Side-chain replacements in an antibody against an MpsC domain protein

The target is a Na+-translocating membrane potential-generating system MpsC domain-containing protein, possibly just one domain of it. Its site spans several helices, the adjoining loops and a little of one strand. The binder is an antibody Fv, and residues are numbered sequentially along each chain.

Target sequence: MTKGQVEAQISEAISKFEFEHMGRGPERIRTIIFQDMIVIRIKGFLSVSEKSLSQTKEGVELVKRMRTALFENARDLLEETIKSVIDVDIISTYSDVSTRTGEKIIAIVADRDIEKTII

Starting antibody: VH: EVQLVESGGGLVQPGGSLRLSCAASGYTLSEYVTHWVRQAPGKGLEWVGYNYPKIGSTNYNEKFKGRFTISSDKSKNTAYLQMNSLRAEDTAVYYCSRKNGETDGLYWGQGTLVTVSS VL: DIQMTQSPSSLSASVGDRVTITCRASQAILIDLAWYQQKPGKAPKLLIYSGSSLHTGVPSRFSGSGSGTDFTLTISSLQPEDFATYYCQEQLSTVLTFGQGTKVEIK

Structure prediction before any mutation:
Amino acid sequence: MTKGQVEAQISEAISKFEFEHMGRGPERIRTIIFQDMIVIRIKGFLSVSEKSLSQTKEGVELVKRMRTALFENARDLLEETIKSVIDVDIISTYSDVSTRTGEKIIAIVADRDIEKTII
Amino acid sequence: EVQLVESGGGLVQPGGSLRLSCAASGYTLSEYVTHWVRQAPGKGLEWVGYNYPKIGSTNYNEKFKGRFTISSDKSKNTAYLQMNSLRAEDTAVYYCSRKNGETDGLYWGQGTLVTVSS
Amino acid sequence: DIQMTQSPSSLSASVGDRVTITCRASQAILIDLAWYQQKPGKAPKLLIYSGSSLHTGVPSRFSGSGSGTDFTLTISSLQPEDFATYYCQEQLSTVLTFGQGTKVEIK
């Protein structure tokens, strides 16, 4: 598979993961593989309620706290989802939501250069 | 405008099968989650399941798993609920619904009545 | 799975009465709660979303409050057209979970 095909497969798998386990499917998703990293941008992630709460600093804190807790509870499944597409071990994963834009970012660091493992 | 129209309800004997349709207009059905919800006479609302064609996700209330199948046809902009091995307790009005992106509330069709009786 | 417990299951009231209906989620859902009104033979109609936001065209006598697990729908002065069944629904998960319903009847 090409790099672009692997990126598309990861985007498809992550879209399903986000809907089924985080409660929201993306309007748009983009995956970029660069060396040992996978970066996933998810547009249209925050709900109507979360956008409403994000009008105050206290509300922003609540949204970020909830989304962090949900991510941490599903971290292992996210990693298994990535490993179903690419044959690497995952060193670390990171996630945050932007209450300003309603976007989510996920960053994944693998144990080796992913670009060099793609055939 | 978003519209959902259920059809295919009717009288069926216990053990029978029936397929309900949910014709969507004003939007592309395959881009959204379509839910099926039923309401037995005099009873509350009960979620049956969903299909989300865009990402290939389908899920069922465990109560119906194995008997009911939810699917869709992109070319007809229509969702389907296939009901097999019907029982008297499956008598209900069946709705399809979709979340409104502005409220996360539900758009509803008018419903279609399924009566399972000898 | 999130469970929604609605109370009371029914109530009788007169025109002009203040009516309060409660809904409790089995786990915290922030403000992800909707209220629907349903009249016999009709599909449910959205009243309140995100806990307290009034849907377009819904009269101001309807209000929603609460967050976390405990939510309330209030009708400040009941009108003849308000005799119906009311349902809460959590908006957080990918499945749809409804309260059992509250039937508001004429006394």

At one end of the site, target Phe19 lies on a helix with Ser15, Lys16 and Glu20, followed by a loop from Gly23 to Pro26. Elsewhere, target Val48 and Ser49 lead toward the nonpolar helical residues Leu53, Leu62, Val63, Met66 and Leu70.

Nothing here is measured in a laboratory: the structures are computed, and each effect is judged from the predicted interface. Every design is made from, and compared with, the reference, meaning the best design so far. Initially that is the starting antibody.

Q: What happens with serine in place of heavy-chain Tyr50 and arginine in place of heavy-chain Gly56?

A: Tyr50 rests against target Phe19, while Gly56 only grazes target Lys16. The pair is predicted to diminish binding greatly, and no reliable bound arrangement emerges. Serine gives up an aromatic ring and arginine brings positive charge near a lysine, so either could be responsible.

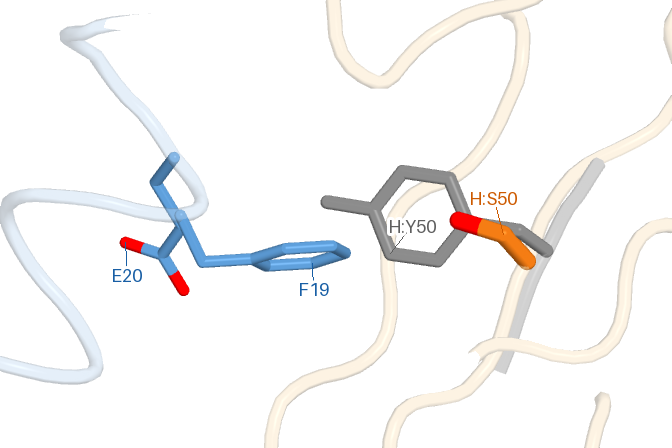
Serine in place of heavy-chain Tyr50 is shown by target Phe19 and Glu20, with the old side chain gray, the new one orange and target residues blue. Dashes in these pictures mark polar contacts in a single prediction; the text goes by what most predictions agree on, which may be fewer bonds.

Q: What about alanine in place of heavy-chain Ser57, tyrosine in place of heavy-chain Gly101 and valine in place of light-chain Asp32?

A: Ser57 touches target Phe19 and hydrogen-bonds to Glu20, Gly101 skims target Val48, and Asp32 hydrogen-bonds to target Ser49. The modelled interface deteriorates severely, leaving the antibody's position uncertain. Two hydrogen-bonding side chains vanish as a bulky ring arrives, and their effects cannot be separated.

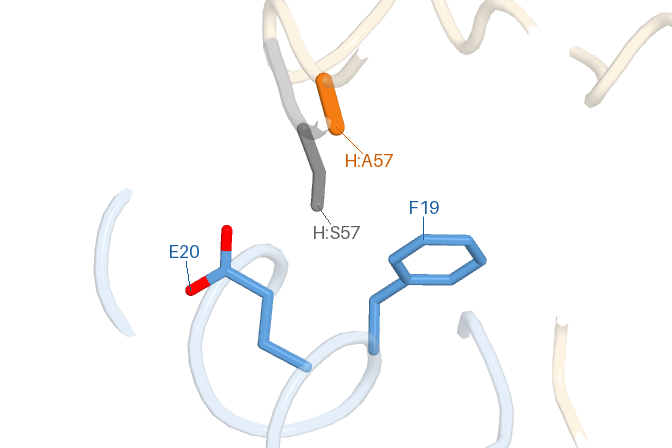
Alanine in place of heavy-chain Ser57 is shown with target Phe19 and Glu20.

Q: How does the heavy chain take asparagine in place of Ile55, tyrosine in place of Gly56 and histidine in place of Ser57?

A: These CDR-H2 residues face one target helix: Ile55 covers Ser15, Lys16 and Phe19, Gly56 brushes Lys16, and Ser57 meets Phe19 and Glu20. Predicted binding falls sharply, with no dependable model of the complex. Lost nonpolar contact at 55 and crowding from two new rings are both plausible causes.

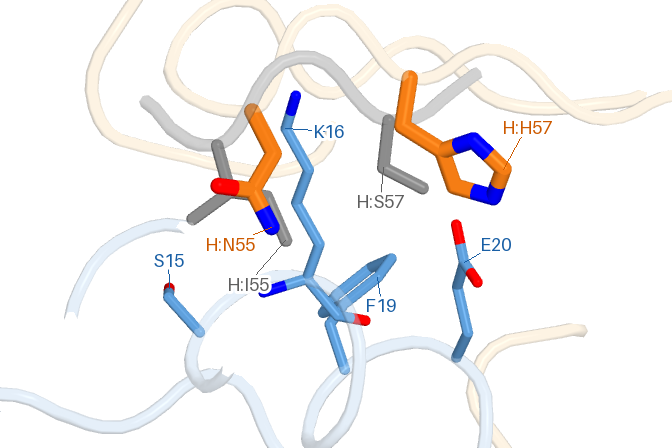
Histidine in place of heavy-chain Ser57 and asparagine in place of heavy-chain Ile55 appear with target Ser15, Lys16, Phe19 and Glu20.

Q: What does lysine in place of heavy-chain Tyr52 do?

A: Tyr52, also in CDR-H2, lies against target Phe19. This replacement alone is predicted to diminish binding drastically, and the antibody cannot be placed with confidence. A flexible, charged chain is probably a poor substitute for a flat ring beside phenylalanine.

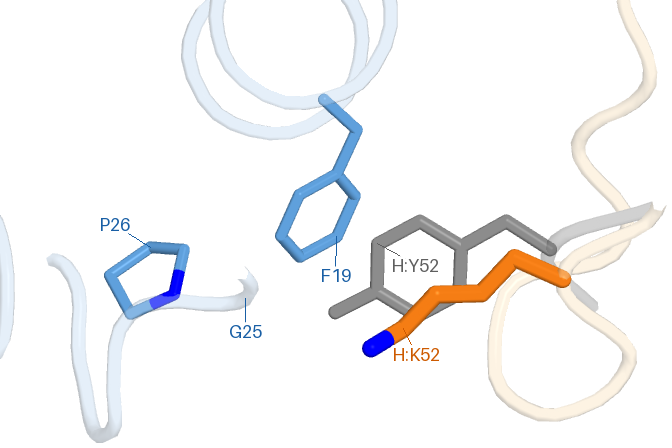
Lysine in place of heavy-chain Tyr52 is drawn with target Phe19, Gly25 and Pro26.

Q: And glutamine in place of heavy-chain Ile55?

A: Isoleucine lays its branched hydrocarbon across target Ser15, Lys16 and Phe19. With glutamine the modelled interface deteriorates greatly, and no trustworthy arrangement remains. Since nothing else changes, the likely lesson is that this patch favors a nonpolar side chain over an amide.

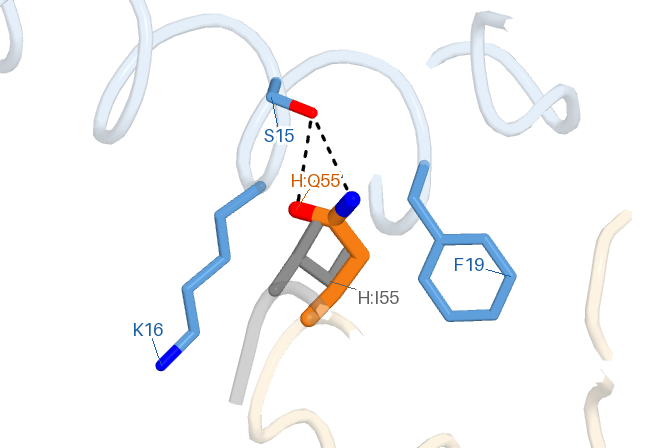
Glutamine in place of heavy-chain Ile55 is shown near target Ser15, Lys16 and Phe19.

Q: What follows from phenylalanine in place of heavy-chain Tyr50 with tyrosine in place of light-chain Ser50?

A: Tyr50 contacts target Phe19, and Ser50, in CDR-L2, sits against target Ser49 and hydrogen-bonds to it. A large loss of binding is predicted, without a credible complex to inspect. The tyrosine may be too big for the serine's space, though the missing heavy-chain hydroxyl could also matter.

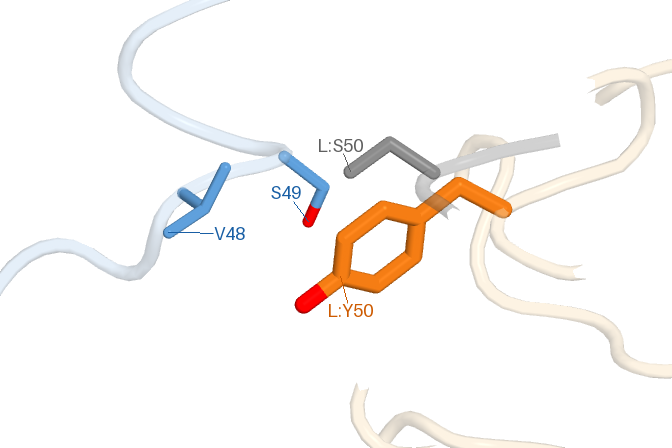
Tyrosine in place of light-chain Ser50 is shown with target Val48 and Ser49.

Q: How does the light chain fare with asparagine in place of Asp32, tyrosine in place of Leu92 and aspartate in place of Thr94?

A: Asp32 hydrogen-bonds to target Ser49. In CDR-L3, Leu92 hardly reaches target Gly23, while Thr94 touches Phe19 and Gly23. The modelled interface deteriorates.

Asn32 bonds to target Ser47 and Ser49, Tyr92 reaches Met66 and Leu70, and light-chain Leu30 adds Leu62 and Val63. However, Asp94 lies against target Phe19 and Glu20, heavy-chain Ser57 stops packing on both, and light-chain Tyr49 leaves target Val48. Setting an acid beside Glu20 may outweigh the gains, although it is not tested alone.

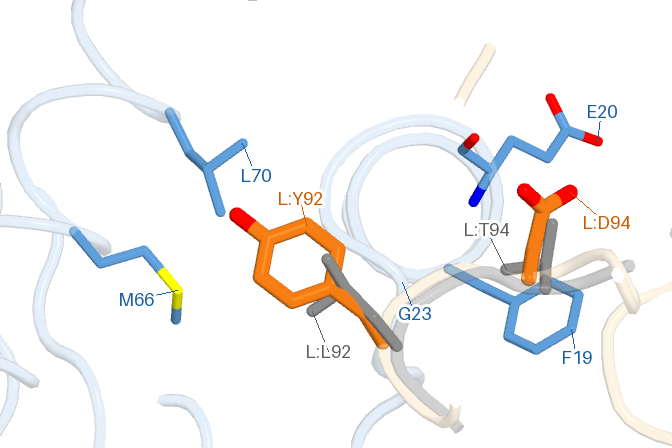
Aspartate in place of light-chain Thr94 and tyrosine in place of light-chain Leu92 appear with target Phe19, Glu20, Gly23, Met66 and Leu70.

Q: What is the effect of threonine in place of heavy-chain Ser57?

A: Serine nestles against target Phe19 and Glu20 and hydrogen-bonds to the latter. The replacement is predicted to diminish binding. Threonine keeps the bond and the Phe19 contact but no longer packs against Glu20, suggesting little room for an extra methyl group.

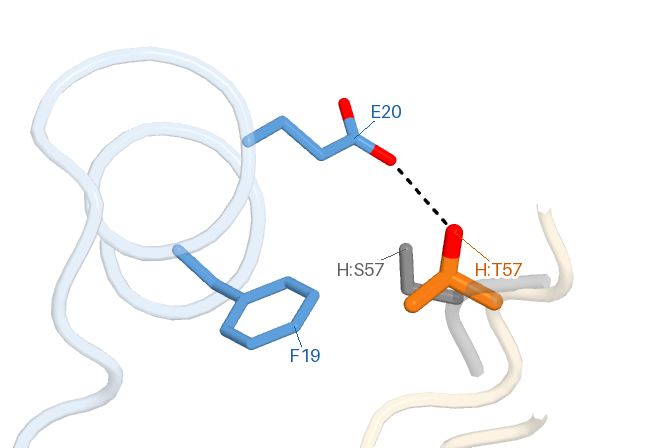
Threonine in place of heavy-chain Ser57 is drawn beside target Phe19 and Glu20.

Q: What comes of threonine in place of heavy-chain Ile55, alanine in place of heavy-chain Thr103 and isoleucine in place of light-chain Leu30?

A: Ile55 covers target Ser15, Lys16 and Phe19, Thr103 grazes target Val48, and Leu30 leans on target Leu53 and Met66. The modelled interface deteriorates so far that its geometry is unreliable. Another polar residue at 55 fits the glutamine result, but the other two replacements may contribute.

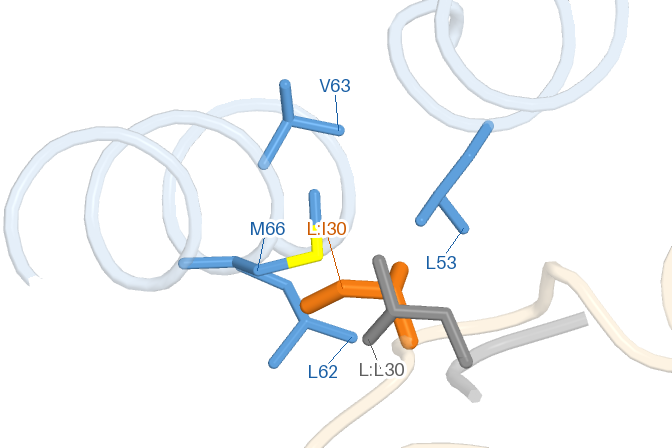
Isoleucine in place of light-chain Leu30 is shown with target Leu53, Leu62, Val63 and Met66.

Q: What about threonine in place of heavy-chain Asp104 and histidine in place of light-chain Ser50?

A: Asp104, in CDR-H3, forms a salt bridge with target Arg24, touches Val48 and hydrogen-bonds to its backbone. Ser50 bonds to target Ser49. Together the replacements are predicted to diminish binding greatly.

Thr104 makes no lasting contact, and His50 touches target Val48 and Ser49 without the hydrogen bond. Light-chain Leu30 gains target Leu62, but light-chain Ile31 loses Leu53 and light-chain Tyr49 loses Val48. The grip around Val48 and Ser49 seems to loosen from both sides.

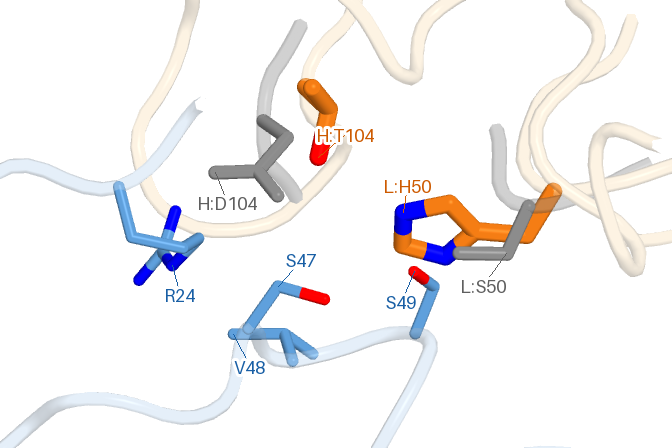
Histidine in place of light-chain Ser50 and threonine in place of heavy-chain Asp104 appear with target Arg24, Ser47, Val48 and Ser49.

Q: What results from arginine in place of heavy-chain Thr103, glutamate in place of light-chain Asp32 and valine in place of light-chain Thr94?

A: Thr103 brushes target Val48, Asp32 bonds to Ser49, and Thr94 meets Phe19 and Gly23. The modelled interface deteriorates markedly.

Arg103 finds no steady partner, and Val94 keeps only Phe19. Glu32 bonds to target Ser47 and Ser49 but carries its negative charge close to target Glu50. Although light-chain Leu30 gains target Leu62, heavy-chain Asp104 and light-chain Tyr49 stop packing on Val48, and light-chain Ser50 loses its bond to Ser49. Repulsion and disturbed neighbors may share the blame.

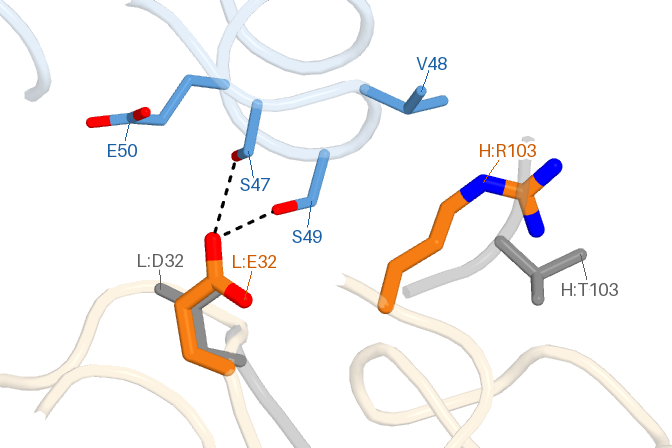
Glutamate in place of light-chain Asp32 and arginine in place of heavy-chain Thr103 are shown with target Ser47, Val48, Ser49 and Glu50.

Q: How do aspartate in place of heavy-chain Thr28 and glycine in place of light-chain Ile31 fare?

A: Thr28 has no regular contact with the target, whereas Ile31, in CDR-L1, rests on target Ser49 and Leu53. Binding is predicted to drop steeply, and no convincing complex forms. Stripping away the isoleucine side chain is the likelier cause, though the pair leaves this open.

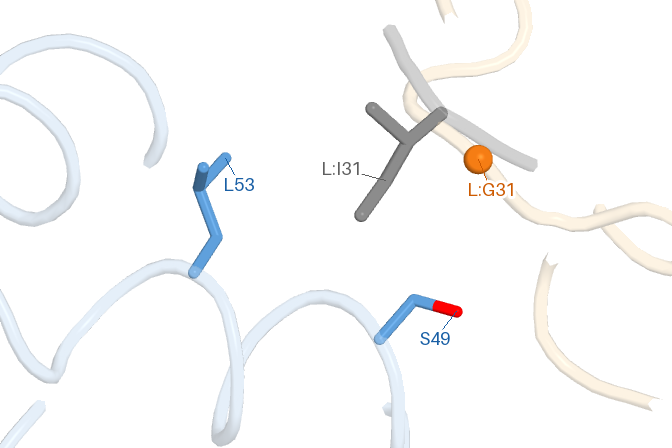
Glycine in place of light-chain Ile31 is drawn with target Ser49 and Leu53.

Q: What happens with valine in place of heavy-chain Ile55, aspartate in place of heavy-chain Gly101 and tyrosine in place of light-chain Leu92?

A: Ile55 covers target Ser15, Lys16 and Phe19, while Gly101 and Leu92 only skim target Val48 and Gly23, respectively. The combination is predicted to boost binding and becomes the reference.

Val55 stays nonpolar and keeps the same partners, Asp101 still hardly meets Val48, and Tyr92 reaches target Met66. That new contact is a plausible source of the gain. Still, Tyr92 also appears in the poorer design containing Asp94, and no replacement here can be credited alone.

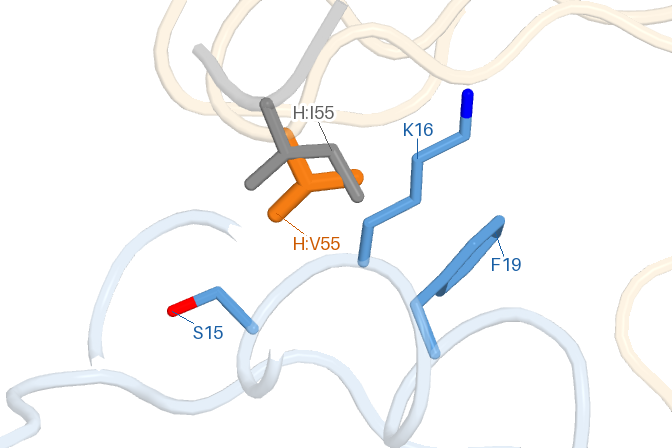
Valine in place of heavy-chain Ile55 is shown with target Ser15, Lys16 and Phe19.

Q: What do phenylalanine in place of light-chain Tyr92 and serine in place of light-chain Thr94 do?

A: Tyr92 lies on target Met66, and Thr94 on Phe19 and Gly23. The modelled interface improves, so both replacements carry forward in the reference.

Phe92 contacts target Leu70 as well as Met66. Ser94 keeps Phe19 but not Gly23, and a hydrogen bond from the heavy-chain Gly56 backbone to target Lys16 disappears. A ring without a hydroxyl may suit the oily patch better, though the smaller serine could also help.

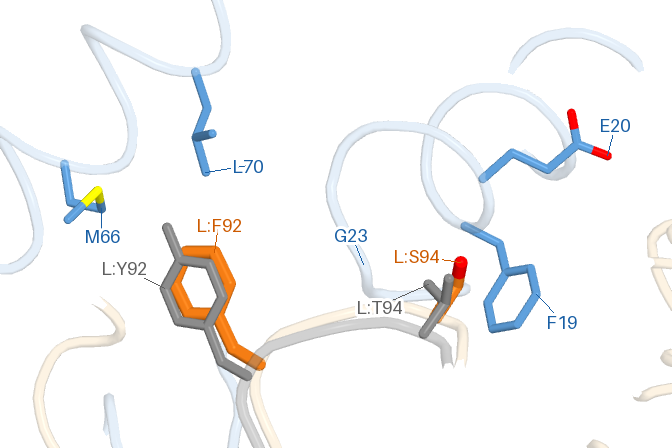
Serine in place of light-chain Thr94 and phenylalanine in place of light-chain Tyr92 appear with target Phe19, Glu20, Gly23, Met66 and Leu70.

Q: And phenylalanine in place of heavy-chain Asp101?

A: This CDR-H3 aspartate only just reaches target Val48. The replacement is predicted to diminish binding, so the aspartate stays. Phenylalanine makes the same marginal contact, and the contacts do not explain the loss.

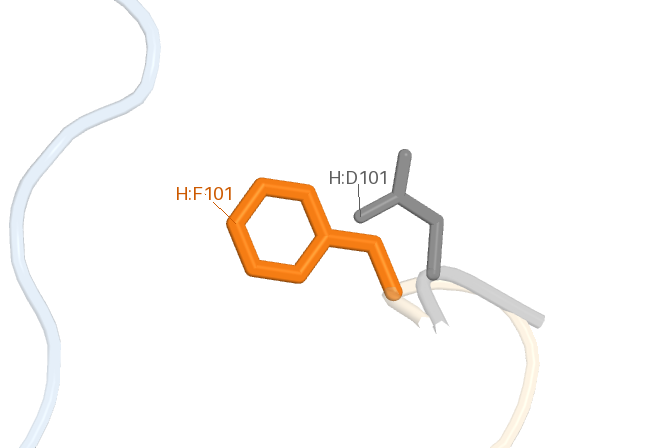
Phenylalanine in place of heavy-chain Asp101 is shown, with no target residue close enough to draw.

Q: What does tryptophan in place of heavy-chain Tyr52 do?

A: Tyr52 sits against target Phe19. With tryptophan, the modelled interface deteriorates, and the reference stands. The larger ring keeps Phe19 and adds target Gly25, but heavy-chain Lys54 loses its hydrogen bonds to the backbone of target Pro26 and Glu27, and heavy-chain Val55 leaves Ser15. Taken with the lysine result, this suggests the position needs a ring of about tyrosine's size.

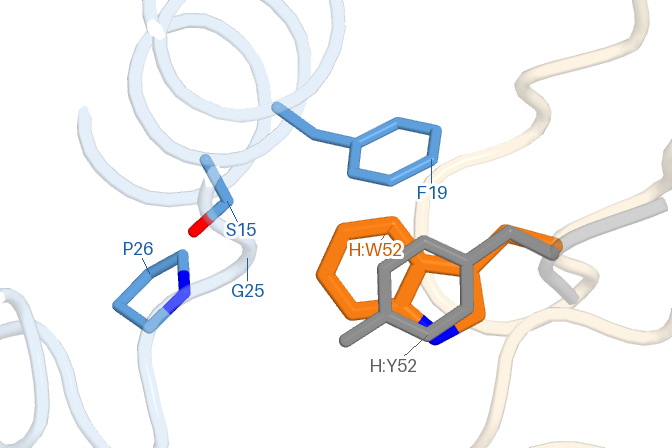
Tryptophan in place of heavy-chain Tyr52 is drawn with target Ser15, Phe19, Gly25 and Pro26.

Q: What is the effect of serine in place of light-chain Asp32?

A: Asp32, in CDR-L1, hydrogen-bonds to target Ser49. Serine is predicted to boost binding, and this design becomes the reference. Ser32 merely grazes Ser49, and the salt bridge between heavy-chain Asp104 and target Arg24 is lost, so the contacts do not account for the gain. Removing an acid near target Glu50 might help, although the designs with neutral valine or asparagine here fare worse, each alongside other replacements.

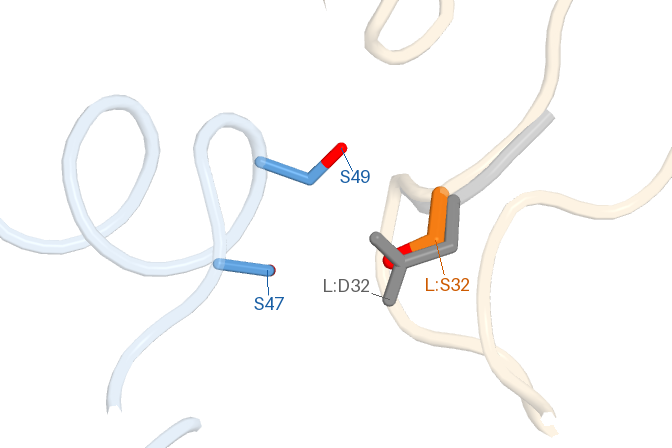
Serine in place of light-chain Asp32 is shown with target Ser47 and Ser49.

This last reference is the best design overall, with a confidently modelled interface and predicted binding far above that of the starting antibody. It carries forward heavy-chain Val55 and Asp101 and light-chain Ser32, Phe92 and Ser94.

Final antibody: VH: EVQLVESGGGLVQPGGSLRLSCAASGYTLSEYVTHWVRQAPGKGLEWVGYNYPKVGSTNYNEKFKGRFTISSDKSKNTAYLQMNSLRAEDTAVYYCSRKNDETDGLYWGQGTLVTVSS VL: DIQMTQSPSSLSASVGDRVTITCRASQAILISLAWYQQKPGKAPKLLIYSGSSLHTGVPSRFSGSGSGTDFTLTISSLQPEDFATYYCQEQFSSVLTFGQGTKVEIK

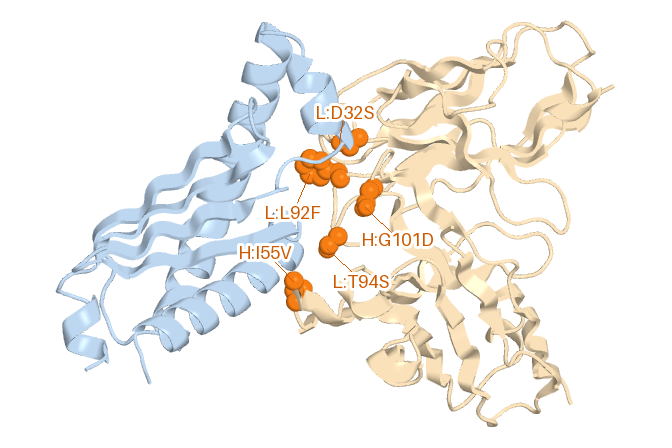
The whole final complex is shown with the target pale blue, the binder pale orange and side chains that differ from the start as orange spheres.

What the predictions favor is, first, a close-fitting cradle for target Phe19, built from heavy-chain Val33, Tyr50, Tyr52, Val55 and Ser57 with light-chain Ser94. Heavy-chain 52 suits tyrosine, 55 a branched nonpolar residue, and 57 a small hydroxyl side chain that bonds to target Glu20. Heavy-chain Lys54 holds the neighboring target backbone.

They also favor nonpolar cover for the target surface from Leu53 to Leu70, supplied by light-chain Leu30, Ile31 and Phe92. Around target Val48 and Ser49, the preferred design keeps heavy-chain Asp104 and light-chain Tyr49, with small serines at light-chain 32 and 50.

The clearest things to avoid are lysine or tryptophan at heavy-chain 52, glutamine at 55, threonine at 57 and phenylalanine at 101. With less certainty, because they come in combinations, the predictions also disfavor rings at light-chain 50, glycine at light-chain 31, and acids placed close to target Glu20 or Glu50.